User: What surface of the target does the binder cover?

Expert: Mostly helices and an adjoining loop, on a bacterial dinitrogenase iron-molybdenum cofactor biosynthesis domain-containing protein. All structures and binding changes here are computed, not measured.

User: The target sequence is: MKKRNVQRILASFLFLGLLSCATYASSDEAIKIAVAATGQEHDASISRQAAKAPFFLFFDGSGNLSEAVENAARNEPRNAGPIAASFLADQGATLVIAEDYGNKMKQGLDKNHIKYIEKTGAADKAVLEIIEK

The starting minibinder is: DIIVIIMIIFLIIEALIELKERTLDILNEAINNRKKRKKKKEEEEEDDDYNDYDDYYDDIRSYLIMLYFAIRRTLRKLIKKIKIVLLLA

Predicted starting complex, target first:
Amino acid sequence: MKKRNVQRILASFLFLGLLSCATYASSDEAIKIAVAATGQEHDASISRQAAKAPFFLFFDGSGNLSEAVENAARNEPRNAGPIAASFLADQGATLVIAEDYGNKMKQGLDKNHIKYIEKTGAADKAVLEIIEK
Amino acid sequence: DIIVIIMIIFLIIEALIELKERTLDILNEAINNRKKRKKKKEEEEEDDDYNDYDDYYDDIRSYLIMLYFAIRRTLRKLIKKIKIVLLLA
């Protein structure tokens, strides 16, 4: 077996490893903050329960409201927490802000690698507090 | 060209593995929740005509929704990774 073929194979694995690491790191840097809110406006009040909130507001890393979306889990009779967590993962959220979370929702967020924070007040102010720290 | 094809196949395999893991997590949660609910009903004995069919249907619906979102997320990730590979080619 020729040494040159082995070196080419090893170089290919090293390149694939570096590429995978770069894409993984880039994905981790993409910040999308979801706020469980009572309305669609950027200053809407943060909802008391994350899974039952009427809307999710998505903010970028600069604090600008990118999108306001109806909560897919709002009217579900069961498993609203896990459904909401799956929806937030589907939307690419990396952080969630709400006043309170159910245990099943916390588990769903953990499985999807989404951080969660408890805050009250206006959605845009809560996002700015997190970005500035 | 051959290197690009190999990279795309690897990305597809990675996505399939991730989807399998997520599907198994959802299935296991569904089984555990059925056990907990059946045990709770036996302890309470509140309802002589317990209709388990409505609870069963609602559980299945909720887990199908979670699976749908998992599939959508996995596909989005795969498409983004494929676009990056094609851009570098």

Each step mutates the incumbent, the best binder so far. Which way does predicted affinity move with arginine 37 to aspartate, aspartate 58 to glutamine and arginine 61 to lysine?

Expert: Upward, making this the incumbent. On the binder's first helix, Asp37 replaces a like-charge encounter with target Arg78 by a salt bridge. On its second, Gln58 extends its packing to target Pro77, and Lys61 keeps the bridge to target Glu76. Relieved repulsion plausibly helps, though no mutation is isolated.

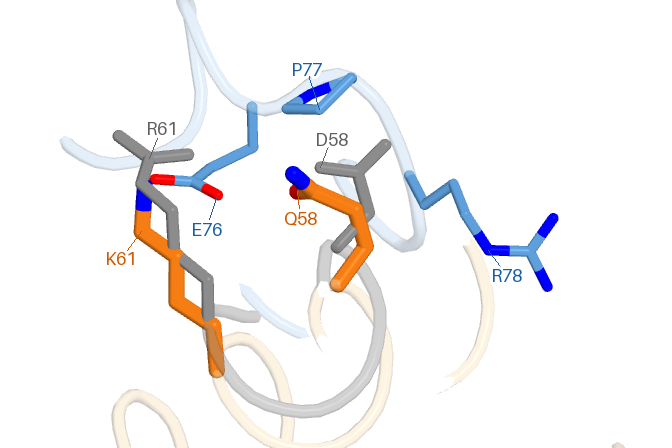
Positions 58 and 61 mutated near target Glu76, Pro77 and Arg78, with old side chains gray, new ones orange and target residues blue. Each close-up shows one of several predicted models, with close polar atoms joined by dashes; the text follows the consensus of the predictions, so the two can differ.

User: Determine whether predicted binding rises after phenylalanine 10 to serine and arginine 73 to asparagine.

Expert: No, it stays about flat, and the incumbent remains. Ser10 gives up packing against target Leu16, while Asn73 still rests on target Ala89 and Asp90 but loses a backbone hydrogen bond. Neither lost contact appears essential.

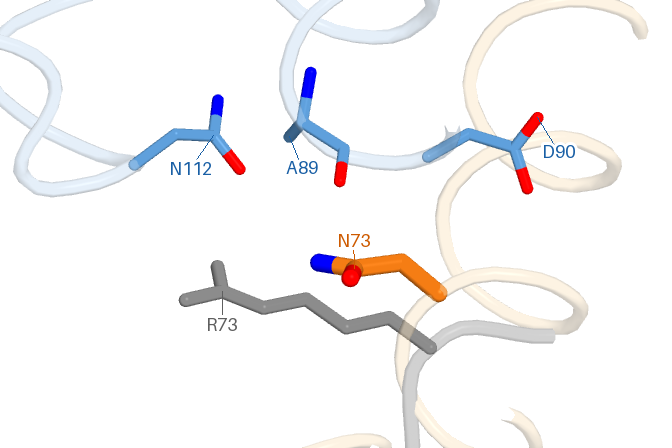
Arginine 73 to asparagine, near target Ala89, Asp90 and Asn112.

User: Do aspartate 25 to glutamate and lysine 61 to glutamate improve predicted binding?

Expert: No, a regression, with no reliable bound arrangement. Asp25 only grazes target Lys111, whereas Lys61 pairs with target Glu76. Putting acid against acid is the likelier culprit.

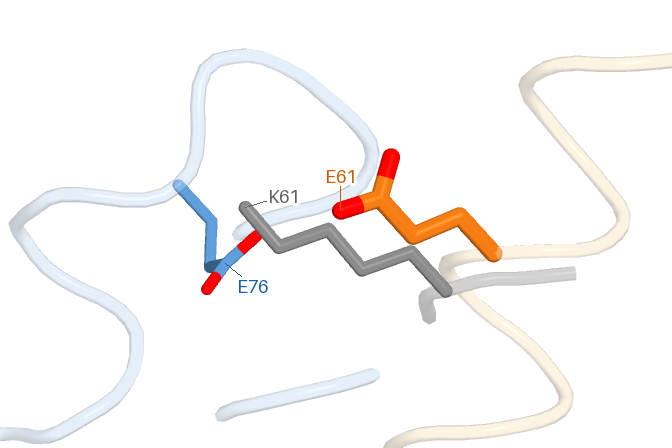
Lysine 61 to glutamate, near target Glu76.

User: Where does predicted affinity go with isoleucine 3 to serine, serine 62 to histidine and arginine 76 to asparagine?

Expert: Sharply downward, leaving the binder's placement uncertain. In the incumbent, Ile3 is peripheral, Ser62 hydrogen-bonds to target Arg78 and Asn79, and Arg76 bridges to target Asp90. Histidine may crowd the loop, or asparagine may fall short.

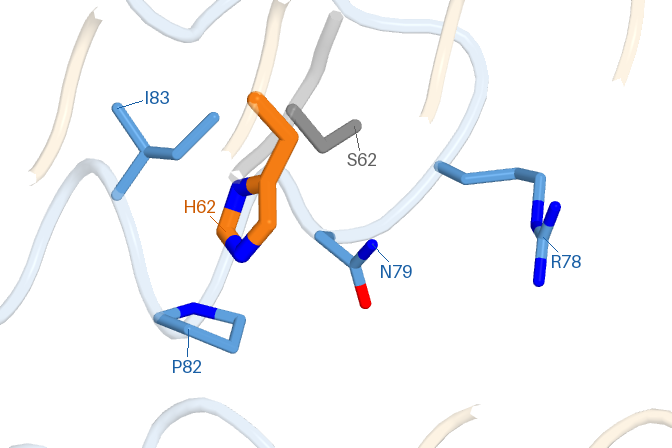
Serine 62 to histidine, near target Arg78, Asn79, Pro82 and Ile83.

User: Determine whether modelled binding rises after aspartate 54 to tyrosine.

Expert: Yes, it rises, and the mutation stays. Asp54 has no lasting contact, and Tyr54 merely brushes target Pro77. The benefit may be indirect, since binder Asn33 and Asp37 now reach target Lys104.

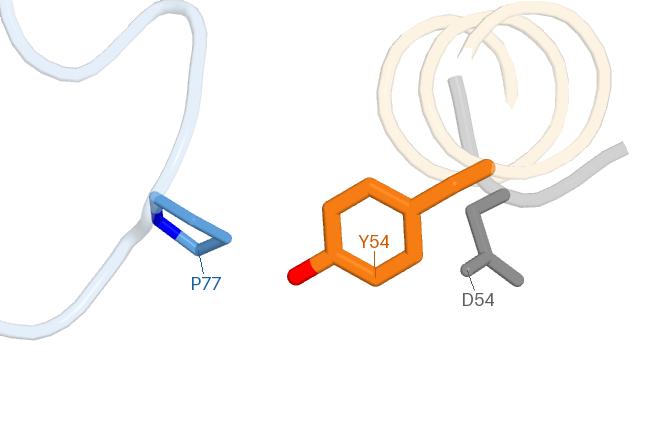
Aspartate 54 to tyrosine, near target Pro77.

User: Does arginine 72 to phenylalanine represent a predicted improvement?

Expert: No, a large regression, with no dependable complex. Arg72 forms a salt bridge with target Asp90, which a neutral ring cannot supply. This lone mutation suggests the pairing is an anchor.

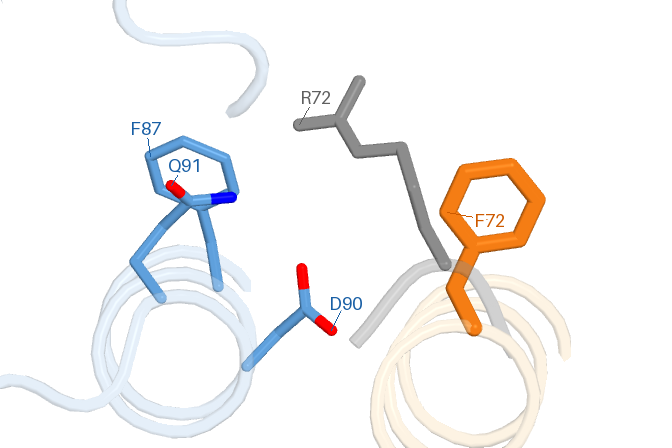
Arginine 72 to phenylalanine, near target Phe87, Asp90 and Gln91.

User: Which direction does computed affinity take with glutamate 29 to methionine and asparagine 33 to aspartate?

Expert: Upward, giving a new incumbent. Position 29 trades packing on target Lys111 for a hydrophobic contact with Pro82. Position 33, previously just resting against target Lys104, now salt-bridges it and hydrogen-bonds to Asn79. The binder also shifts, pairing its Asp25 with target Lys111, so credit cannot be divided.

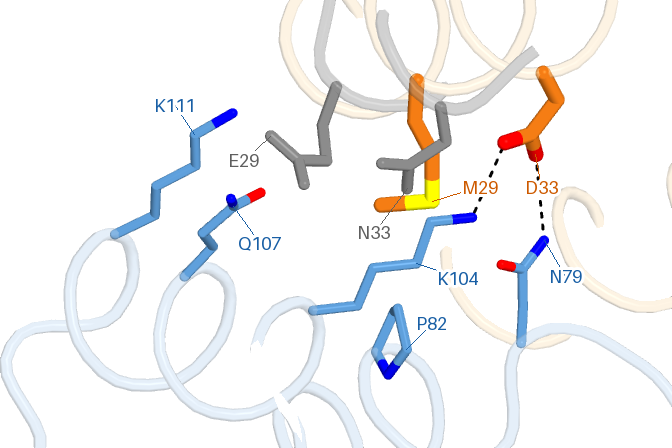
Positions 29 and 33 mutated near target Asn79, Pro82, Lys104 and Lys111.

User: Determine whether predicted binding rises after aspartate 55 to asparagine and arginine 73 to alanine.

Expert: Yes, it rises, and both carry forward. Position 55 skims target Arg78 either way. Ala73 sheds arginine's hydrogen bonds to target Ala89, Asp90 and Asn112, so the contacts do not explain the gain.

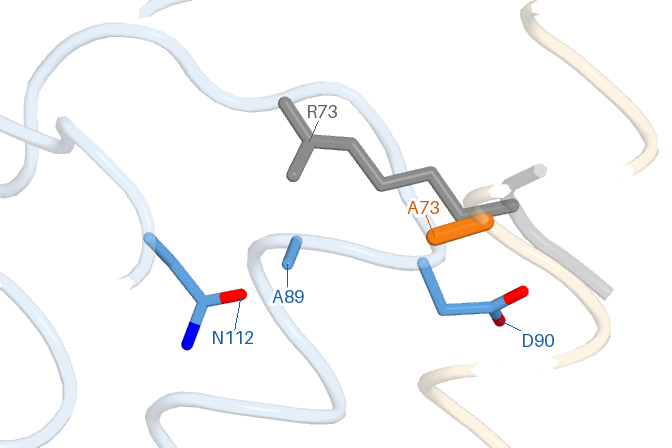
Arginine 73 to alanine, near target Ala89, Asp90 and Asn112.

User: Is tyrosine 63 to glutamate an improvement in modelled binding?

Expert: No, a large regression. Tyr63 only grazes target Asn79, but with glutamate there, binder Asp33 and Met66 both lose hold of that residue. The ring may support its neighbours.

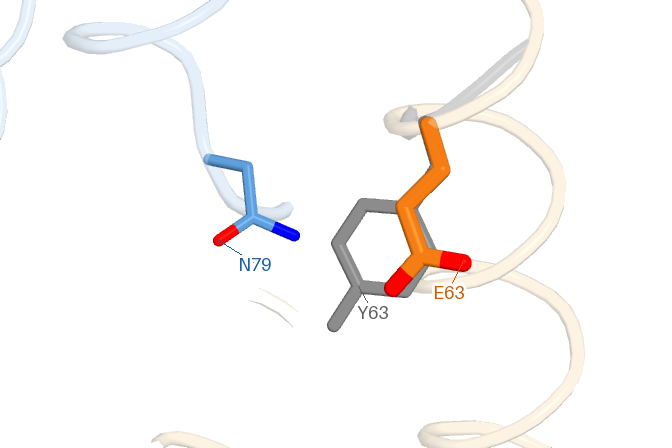
Tyrosine 63 to glutamate, near target Asn79.

User: How does predicted affinity move with isoleucine 65 to alanine and phenylalanine 69 to leucine?

Expert: Downward. Ala65 loses isoleucine's packing on target Glu76 and Ile83. Leu69 keeps target Ser86, Phe87 and Asp90 but misses Ala72. Smaller side chains probably underfill this central patch.

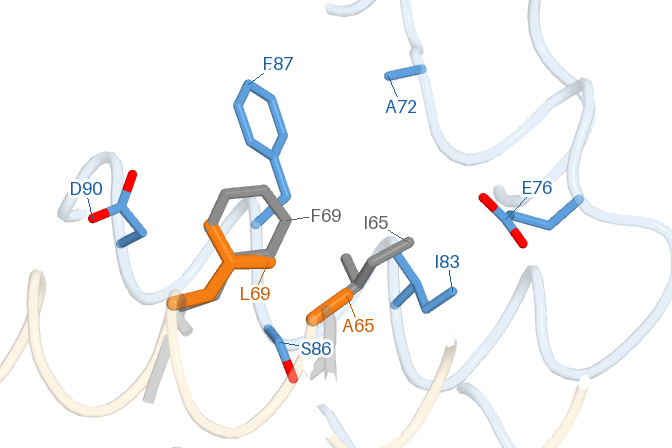
Positions 65 and 69 mutated near target Ala72, Glu76, Ile83 and Phe87.

User: Determine whether computed binding rises after aspartate 33 to glutamine and isoleucine 84 to glutamine.

Expert: No, it falls. Gln33 offers target Lys104 a hydrogen bond instead of a salt bridge and releases Asn79. Position 84 goes from free to skimming target Ser26 and Ser27. The missing charge seems the likelier cause.

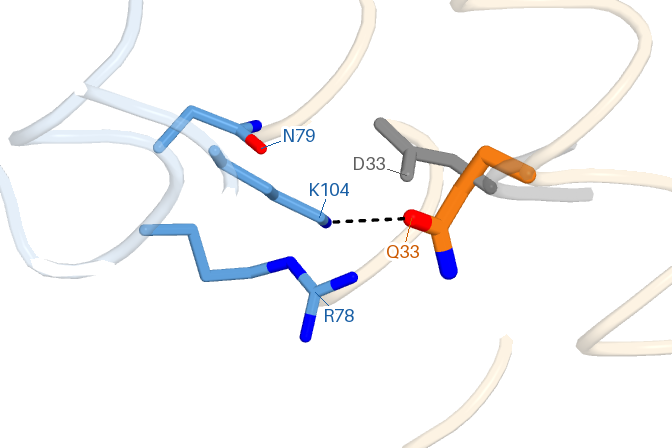
Aspartate 33 to glutamine, near target Arg78, Asn79 and Lys104.

User: Does isoleucine 84 to threonine improve predicted binding?

Expert: No, it is neither better nor worse. Threonine adds a contact with target Ser26, apparently too peripheral to matter, and the incumbent stands.

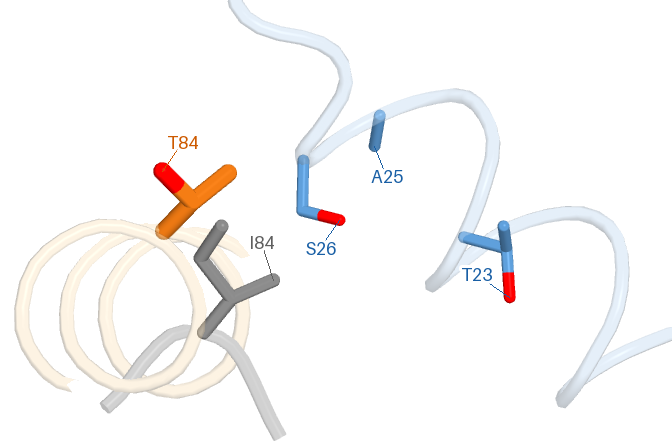
Isoleucine 84 to threonine, near target Thr23, Ala25 and Ser26.

User: Which way does expected affinity move with isoleucine 6 to leucine and lysine 83 to glutamate?

Expert: Essentially nowhere. Neither position holds the target before or after, which may be why even a charge reversal is tolerated.

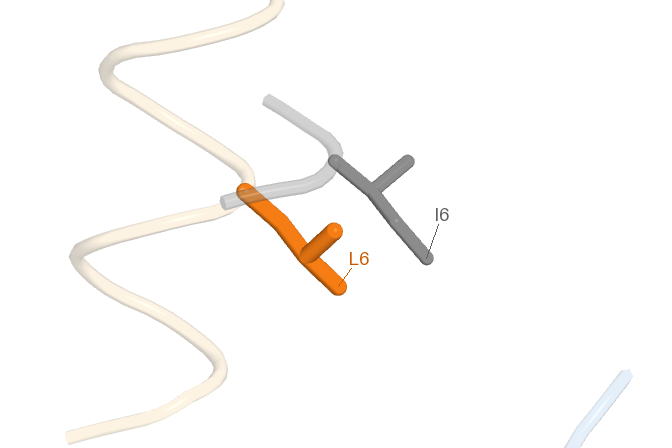
Isoleucine 6 to leucine, with no target residue close enough to draw.

User: Determine whether predicted binding rises after isoleucine 3 to alanine and isoleucine 6 to leucine.

Expert: No, it stays about level. Ala3 loses only a faint touch on target Ser12, and position 6 remains unengaged.

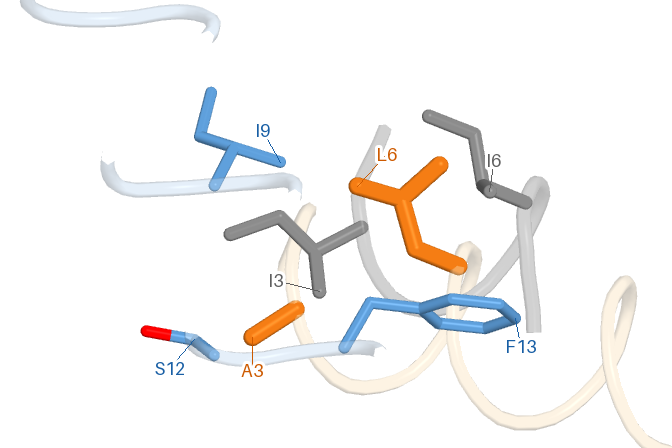
Positions 3 and 6 mutated near target Ile9, Ser12 and Phe13.

User: Does isoleucine 2 to leucine represent a predicted improvement?

Expert: No, it roughly matches the incumbent. Neither side chain settles against the target.

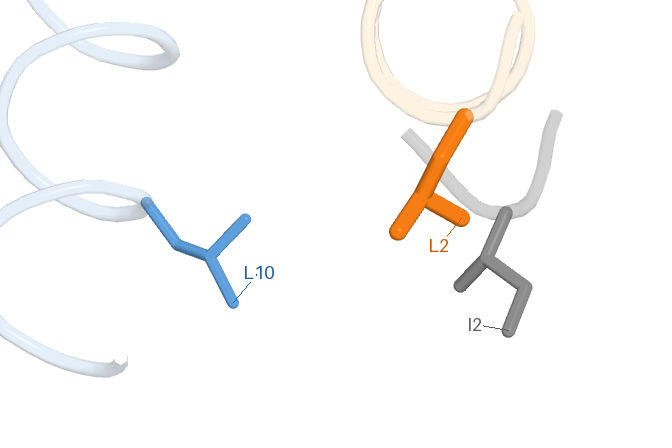
Isoleucine 2 to leucine, near target Leu10.

User: Where does modelled affinity go with arginine 22 to asparagine, serine 62 to alanine and isoleucine 84 to threonine?

Expert: Downward. Ala62 still packs but cannot hydrogen-bond to target Asn79, and Asn22 loses light contact with target Lys111 and Asn112. Thr84, now grazing target Thr23, is neutral alone, so suspicion falls on the other two.

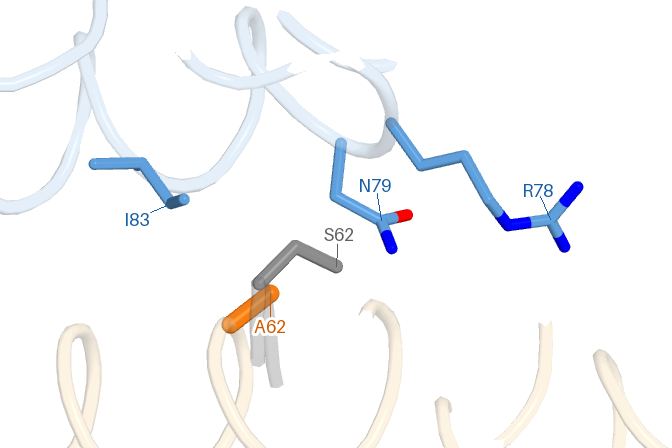
Serine 62 to alanine, near target Arg78, Asn79 and Ile83.

User: Determine whether computed binding rises after isoleucine 12 to threonine and leucine 87 to alanine.

Expert: No, it stays roughly flat. Both positions lack persistent target contacts, with either side chain.

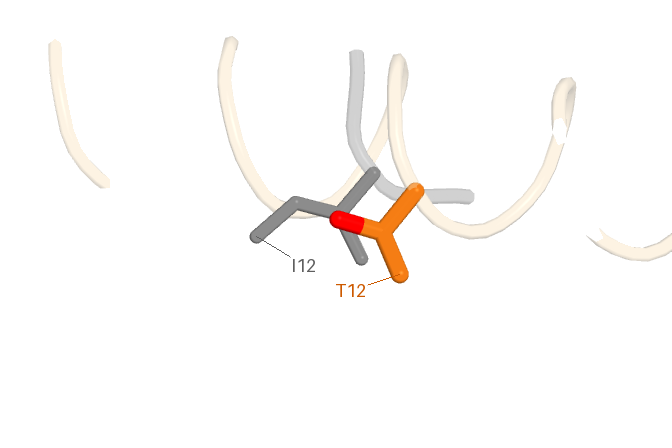
Isoleucine 12 to threonine, with no target residue within drawing range.

User: Do aspartate 25 to alanine and alanine 73 to glutamate improve predicted binding?

Expert: No, a regression. Ala25 forfeits the salt bridge to target Lys111. Glu73 packs more against target Ala89 and Asp90 but brings negative charge beside that aspartate. Either could be responsible.

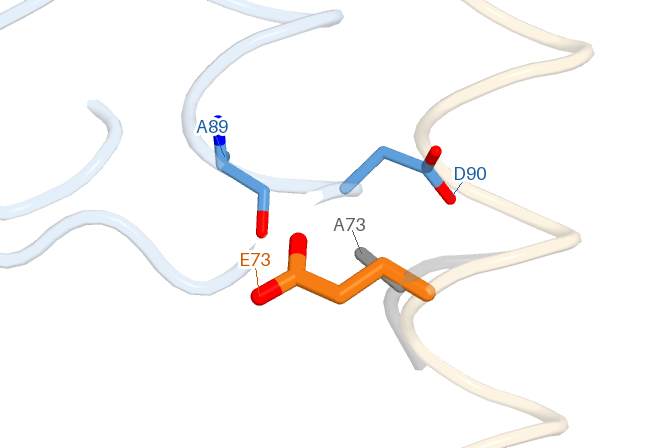
Alanine 73 to glutamate, near target Ala89 and Asp90.

User: Which direction does predicted affinity move with arginine 76 to lysine and lysine 81 to phenylalanine?

Expert: It stays about put. Lys76 keeps the hydrogen bond to target Asp90's backbone and adds a salt bridge, while previously unengaged position 81 meets target Thr23 and Tyr24. The binder shifts, and the added contacts bring no evident gain.

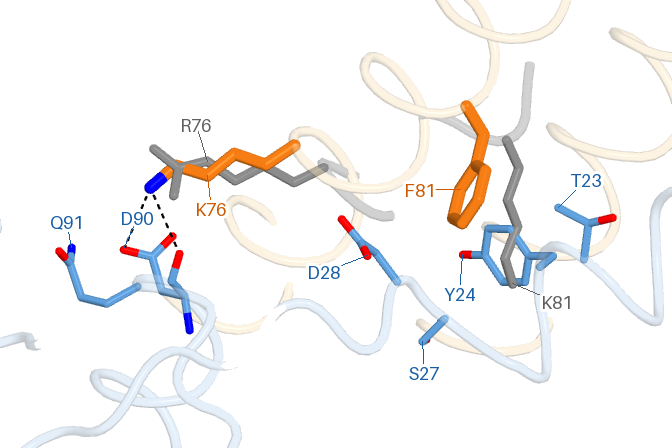
Positions 76 and 81 mutated near target Thr23, Tyr24 and Asp90.

User: Which design is best overall?

Expert: The incumbent from step eight, with a confidently modelled interface and far better predicted binding than the start: DIIVIIMIIFLIIEALIELKERTLDILNMAINDRKKDKKKKEEEEEDDDYNDYYNYYQDIKSYLIMLYFAIRATLRKLIKKIKIVLLLA

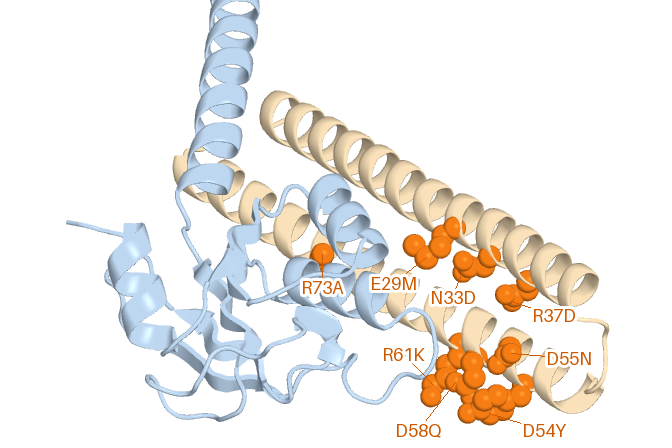
The final complex, target pale blue and binder pale orange, with side chains differing from the start as orange spheres.

User: What does this target want from a binder?

Expert: The predictions favor a hydrophobic centre ringed by complementary charges. Binder Met29, Ile65, Met66 and Phe69 cover the patch around target Pro82, Ile83, Ser86 and Phe87. Acids at binder positions 25, 33, 37 and 59 meet target Lys111, Lys104 and Arg78, while binder Lys61 and Arg72 pair with target Glu76 and Asp90. Small, polar Ser62 suits target Asn79, and tyrosine is favored at binder positions 54 and 63 despite little direct contact.

They disfavor replacing Arg72 with an aromatic ring or Tyr63 with an acid. Less certainly, since those mutations come in groups, they argue against shrinking the central side chains or placing acids opposite target Glu76 and Asp90. Mutations near the binder's ends offer little.